The target was a response regulator from Erythrobacter sp., possibly a single domain of it.

Target sequence: MVAKLLKGCHILIVEDDFYQAQDIRDTLQQAGVEIVGCRATVPDLDEILERSKIDIALLDINLGDTQSFDFARALDAKGIPCVFLTGYDVTVVPNDLNYAKFISKPAEASAVITALHQVHSEAPKASGGGGQQVKS

Starting minibinder sequence: PSEREERRARRLEELRALFNGFLEEWVRRGKKISKEELMRQAWREVGKHVETVEDEELFEEAMKEFREMVESQ

All structures and binding effects described here were computed, and are predictions rather than measurements.

When lysine in place of Arg44 (binder helix 2) and leucine in place of Lys64 (helix 3) were introduced, predicted binding held about steady. Neither this design nor the starting one could be placed reliably on the target, so the starting design remained the current lead.

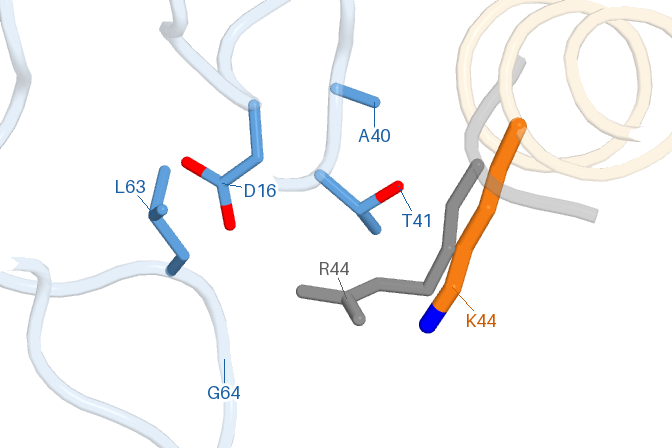
Lysine in place of Arg44 with target Asp16, Ala40 and Thr41; in close-ups, old side chains are gray, new ones orange and target residues blue. Dashes in these pictures mark polar contacts in a single prediction; the discussion ignores those that don't recur across predictions.

With proline in place of Met39 (helix 2) and arginine in place of Glu56 (helix 3), predicted binding was down. Proline can disrupt a helix and arginine reversed a charge, but without a dependable pose neither could be blamed.

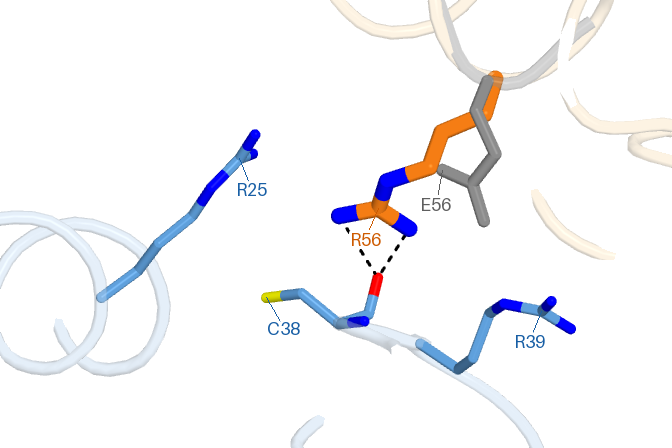
Arginine in place of Glu56 with target Arg25, Cys38 and Arg39, the old binder laid onto the new pose.

The design with proline in place of Glu56 and glutamate in place of Met63, both in helix 3, was predicted to perform worse than the current lead. Its placement was also uncertain, leaving no contacts to explain the decline.

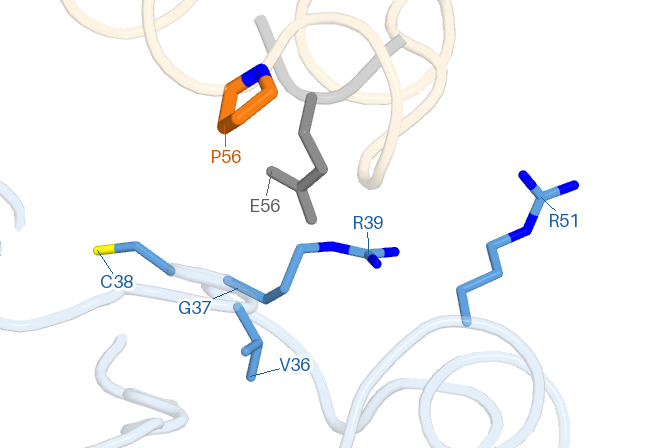
Proline in place of Glu56 with target Gly37, Cys38 and Arg39.

Given lysine in place of Met39 and isoleucine in place of Val53 (helix 3), the binder underperformed the current lead in the prediction. Again, no trustworthy interface emerged to show why.

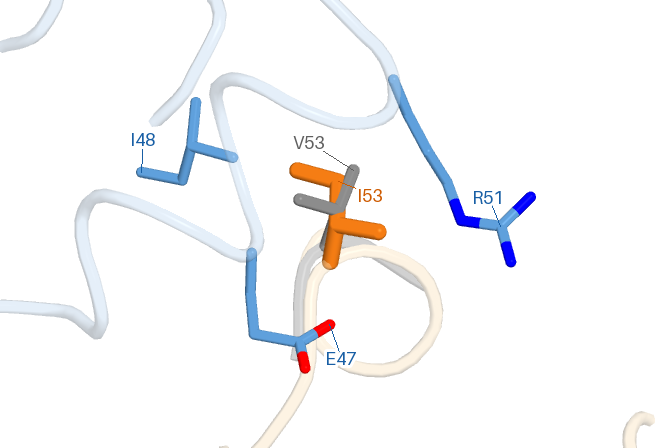
Isoleucine in place of Val53 with target Glu47, Ile48 and Arg51, the old binder laid onto the new pose.

Leucine in place of Arg67 and valine in place of Glu71 left predicted affinity about as it was. Making this end of helix 3 more hydrophobic did not settle the binder on the target.

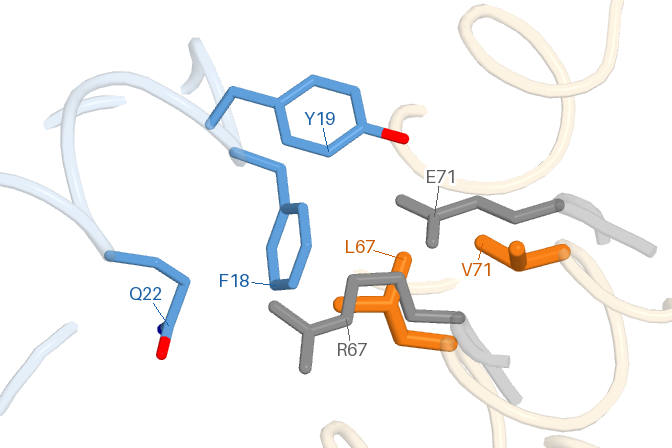
Leucine in place of Arg67 and valine in place of Glu71 with target Phe18, Tyr19 and Gln22.

When threonine in place of Val53 and phenylalanine in place of Met63 were introduced, predicted binding improved greatly. A well-defined complex appeared. Thr53 hydrogen-bonded to the target's Glu47, including through the backbone, and rested against its Arg51, while Phe63 met the target's Phe18. Threonine is about valine's size but carries a hydroxyl, which plausibly suited this charged patch. The credit could not be divided, and both edits entered the new lead.

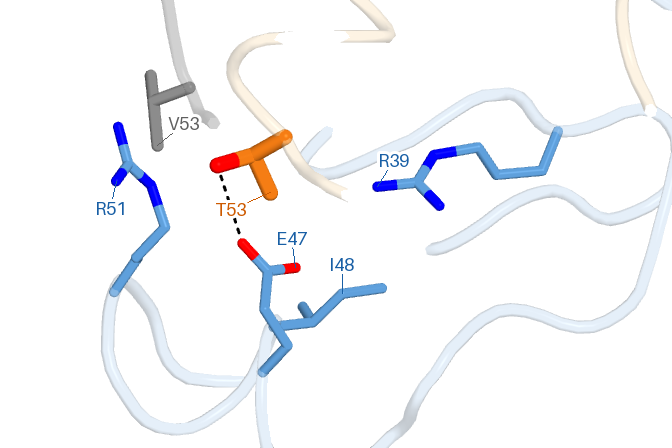
Threonine in place of Val53 with target Glu47, Ile48 and Arg51.

With lysine in place of Glu56 and aspartate in place of Glu60, both in helix 3, predicted binding was sharply down. In the current lead, Glu56 lay against the target's Gly37 and Arg39, hydrogen-bonded to its Cys38 backbone and formed a salt bridge with Arg39. Glu60 paired with the target's Arg25. The edited binder had no reliable pose, perhaps because lysine brought positive charge to a site bordered by arginine.

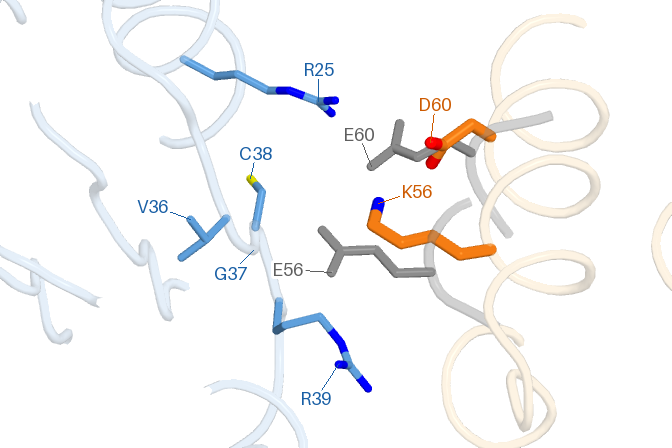
Lysine in place of Glu56 and aspartate in place of Glu60 with target Arg25, Cys38 and Arg39.

The design with tyrosine in place of Trp43 (helix 2) and aspartate in place of Glu54 (helix 3) was predicted to perform better than the current lead. Tryptophan had touched the target's Asp16 and Phe18, and the smaller tyrosine also reached Asp17. Glu54 had no lasting partner, whereas Asp54 formed a salt bridge with the target's Arg51, suggesting that the shorter acid positioned its charge better. Either edit could have helped, and both were carried forward.

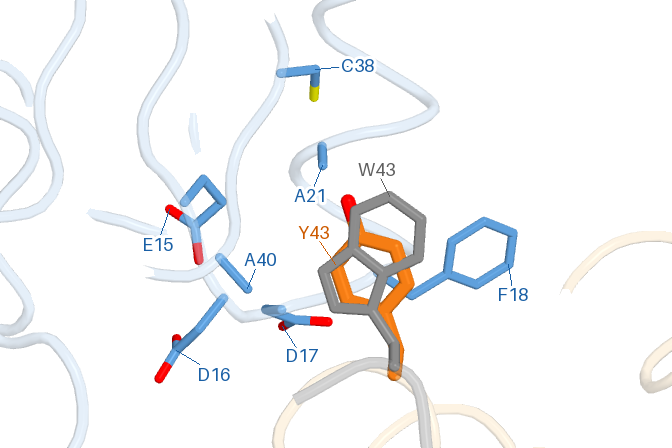
Tyrosine in place of Trp43 with target Asp16, Asp17 and Phe18.

Given methionine in place of Glu36 and lysine in place of Arg40, both in helix 2, the binder was predicted to underperform the current lead. Lys40 preserved the salt bridge to the target's Asp17, but both positions shifted from the target's Tyr19 to its Phe18. Keeping the charge pair may not have made up for leaving Tyr19.

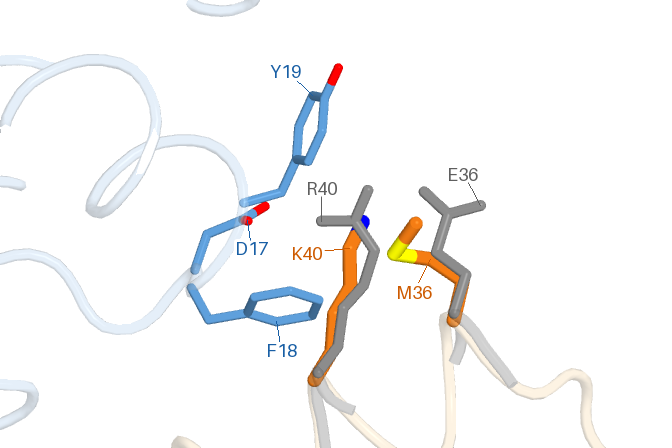
Methionine in place of Glu36 and lysine in place of Arg40 with target Asp17, Phe18 and Tyr19.

Aspartate in place of Glu60 and leucine in place of Phe63 improved predicted affinity. Asp60 kept the salt bridge to the target's Arg25, and Leu63 stayed against its Phe18. The new contacts arose elsewhere: binder Met39 reached target Phe18, and binder Tyr43 reached target Ala21. The smaller side chains may have let helix 2 sit closer. This design became the current lead, and its tolerance of Asp60 pointed to Lys56 as the likelier cause of the earlier loss.

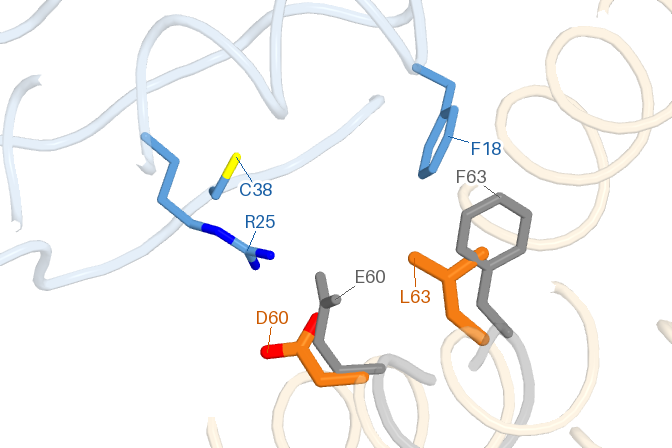
Aspartate in place of Glu60 and leucine in place of Phe63 with target Phe18 and Arg25.

When phenylalanine in place of Met39 and aspartate in place of Thr53 were introduced, predicted binding declined steeply. Methionine had spanned the target's Phe18 and Tyr19, but phenylalanine touched only Phe18. Asp53 gained a salt bridge to the target's Arg39, yet gave up threonine's hydrogen bonding to Glu47 and its contact with Arg51. It also put negative charge near Glu47, a repulsion that probably added to the cost.

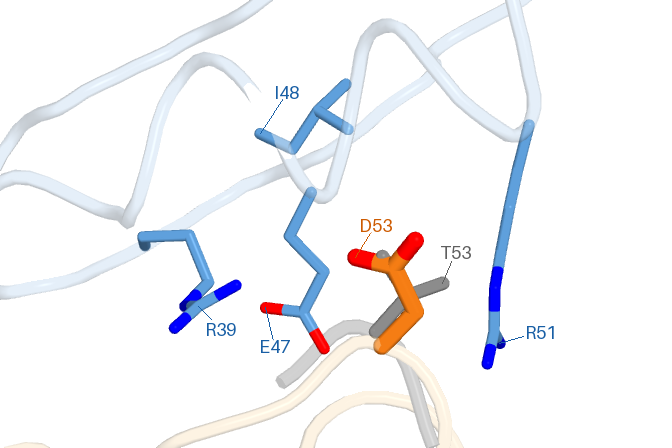
Aspartate in place of Thr53 with target Arg39, Glu47 and Arg51.

With methionine in place of Glu36 and phenylalanine in place of Met39, predicted binding was down. Met36 stayed against the target's Tyr19 this time, while Phe39 again missed it. A rigid ring seemed less able than flexible methionine to fit both target aromatics, though Met36 could also have contributed. The milder decline suggested that Asp53 had done harm in the preceding design.

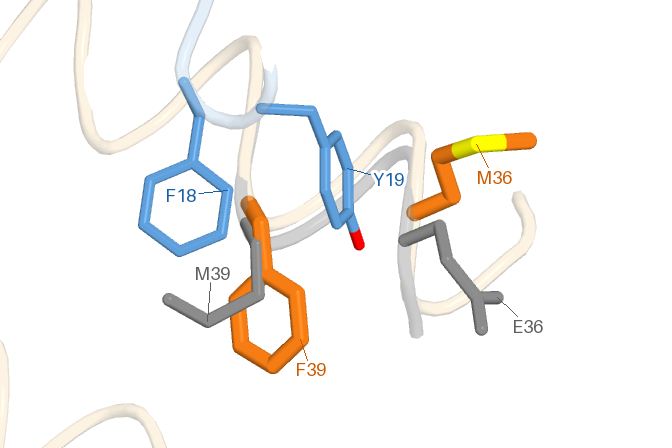
Methionine in place of Glu36 and phenylalanine in place of Met39 with target Phe18 and Tyr19.

The design with leucine in place of Asp54 and tyrosine in place of Leu63 was predicted to perform far worse than the current lead. Leu54 could not sustain the salt bridge to the target's Arg51. Tyr63 still met the target's Phe18, but binder Glu36, Met39 and Arg40 lost their respective contacts with target Tyr19, Phe18 and Asp17. The larger side chain may have displaced helix 2, and a new salt bridge from binder Glu56 to target Arg25 did not compensate.

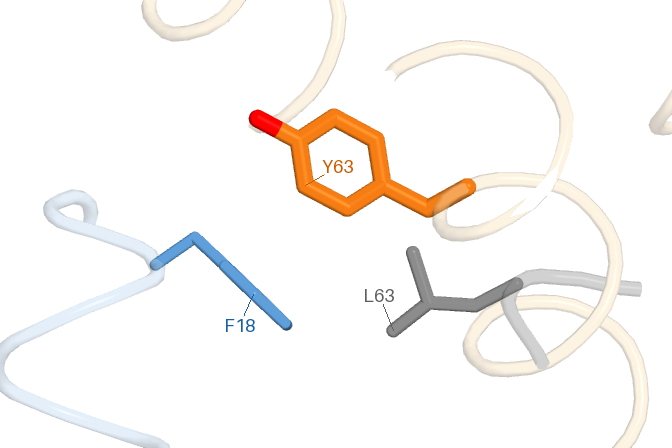
Tyrosine in place of Leu63 with target Phe18.

Given leucine in place of Lys35 (helix 2) and leucine in place of Glu56, the binder was predicted to underperform the current lead by a wide margin. Position 35 only grazed the target's Tyr19 in either form. Leu56 touched just the target's Gly37, losing the hydrogen bond to Cys38 and the salt bridge to Arg39. Nearby, binder Lys48 left target Thr41, binder Val50 traded its packing against target Arg39 for a backbone hydrogen bond, and binder Thr52 lost its own backbone bond to that arginine. Glu56 thus appeared to anchor the region.

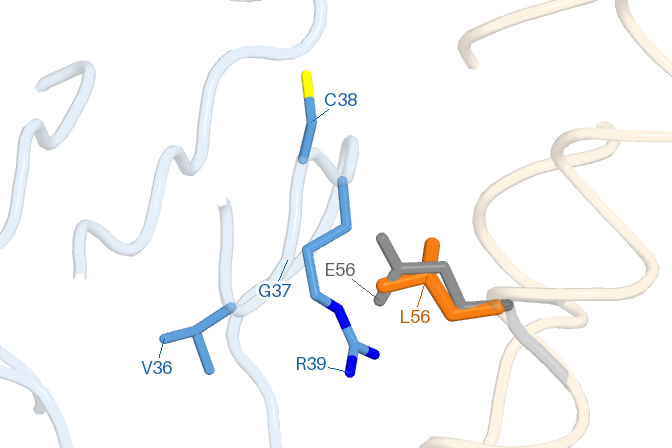
Leucine in place of Glu56 with target Gly37, Cys38 and Arg39.

Leucine in place of Glu36 and leucine in place of Tyr43 greatly weakened predicted affinity. The binder could no longer be placed with confidence. Glu36 had rested on the target's Tyr19, and Tyr43 had covered its Asp16, Asp17, Phe18, Ala21 and Ala40. Leucine probably could not fill that broad, partly polar site as an aromatic ring did, although the edits were not tested separately.

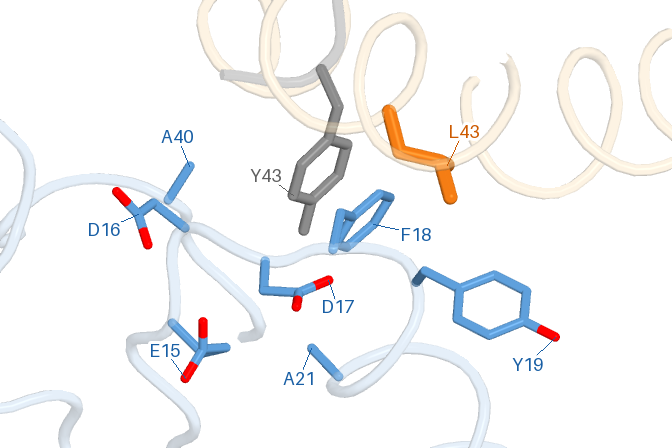
Leucine in place of Tyr43 with target Asp16, Asp17, Phe18, Ala21 and Ala40.

When glutamate in place of Arg44 and histidine in place of Gly47 were introduced into helix 2, predicted binding declined sharply. The pose again became uncertain. Arg44 had formed a salt bridge with the target's Asp16, which glutamate would be expected to repel. Gly47 had just brushed the target's Ala40 and Thr41, where histidine may have lacked room.

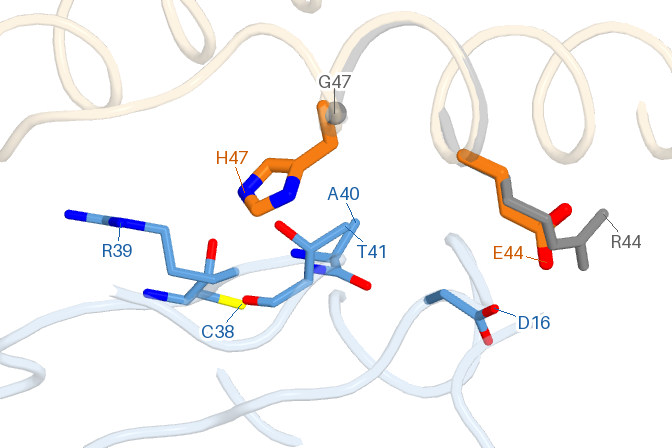
Glutamate in place of Arg44 and histidine in place of Gly47 with target Asp16, Ala40 and Thr41, the variant laid onto the earlier design's pose.

With proline in place of Thr53 and glutamate in place of Asp54, predicted binding was far down. Pro53 still lay against the target's Glu47 and Arg51, but with neither a hydroxyl nor a backbone NH, it made no hydrogen bond to Glu47. Glu54 dropped the salt bridge to Arg51 and, as before, found no steady partner.

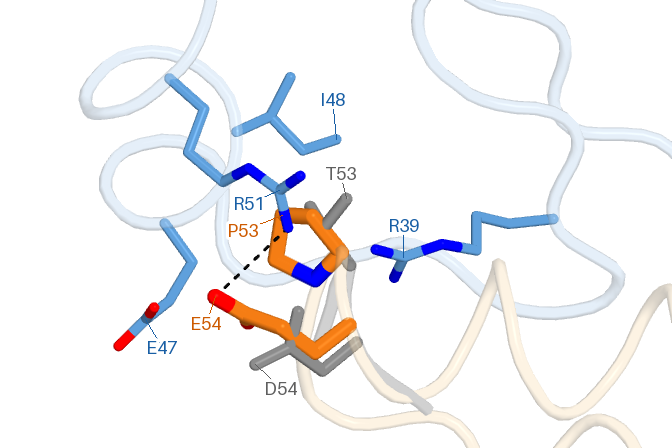
Proline in place of Thr53 and glutamate in place of Asp54 with target Glu47 and Arg51.

The best design overall carried tyrosine in place of Trp43, threonine in place of Val53, aspartate in place of Glu54 and of Glu60, and leucine in place of Met63. It had a confidently modeled interface and was predicted to bind far better than the starting design.

Final sequence: PSEREERRARRLEELRALFNGFLEEWVRRGKKISKEELMRQAYREVGKHVETTDDEELFDEALKEFREMVESQ

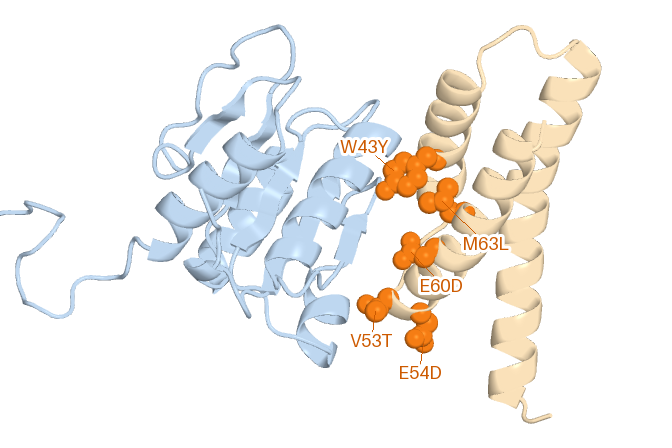
The final complex, with the target pale blue, the binder pale orange and side chains that differ from the start as orange spheres.

The predictions favored a binder that surrounded the target's Phe18 and Tyr19 with well-fitted side chains: flexible Met39, aromatic Tyr43 and compact Leu63, supported by Glu36, Arg40 and Arg67. They also favored matched charges, with binder Arg40 and Arg44 facing target Asp17 and Asp16, and binder Asp54, Glu56 and Asp60 facing target Arg51, Arg39 and Arg25. Position 53 did best with a small, neutral hydrogen-bond donor for the target's Glu47, while the binder's loop residues Val50 and Thr52 held the target's Arg39.

Because edits came in pairs, individual preferences remained inferences. The predictions argued against added bulk at binder positions 39, 47 and 63, removing the ring at 43, and lengthening or removing the acid at 54. They likewise disfavored replacing Glu56, putting proline at 53, and setting an acid opposite the target's Asp16 or Glu47.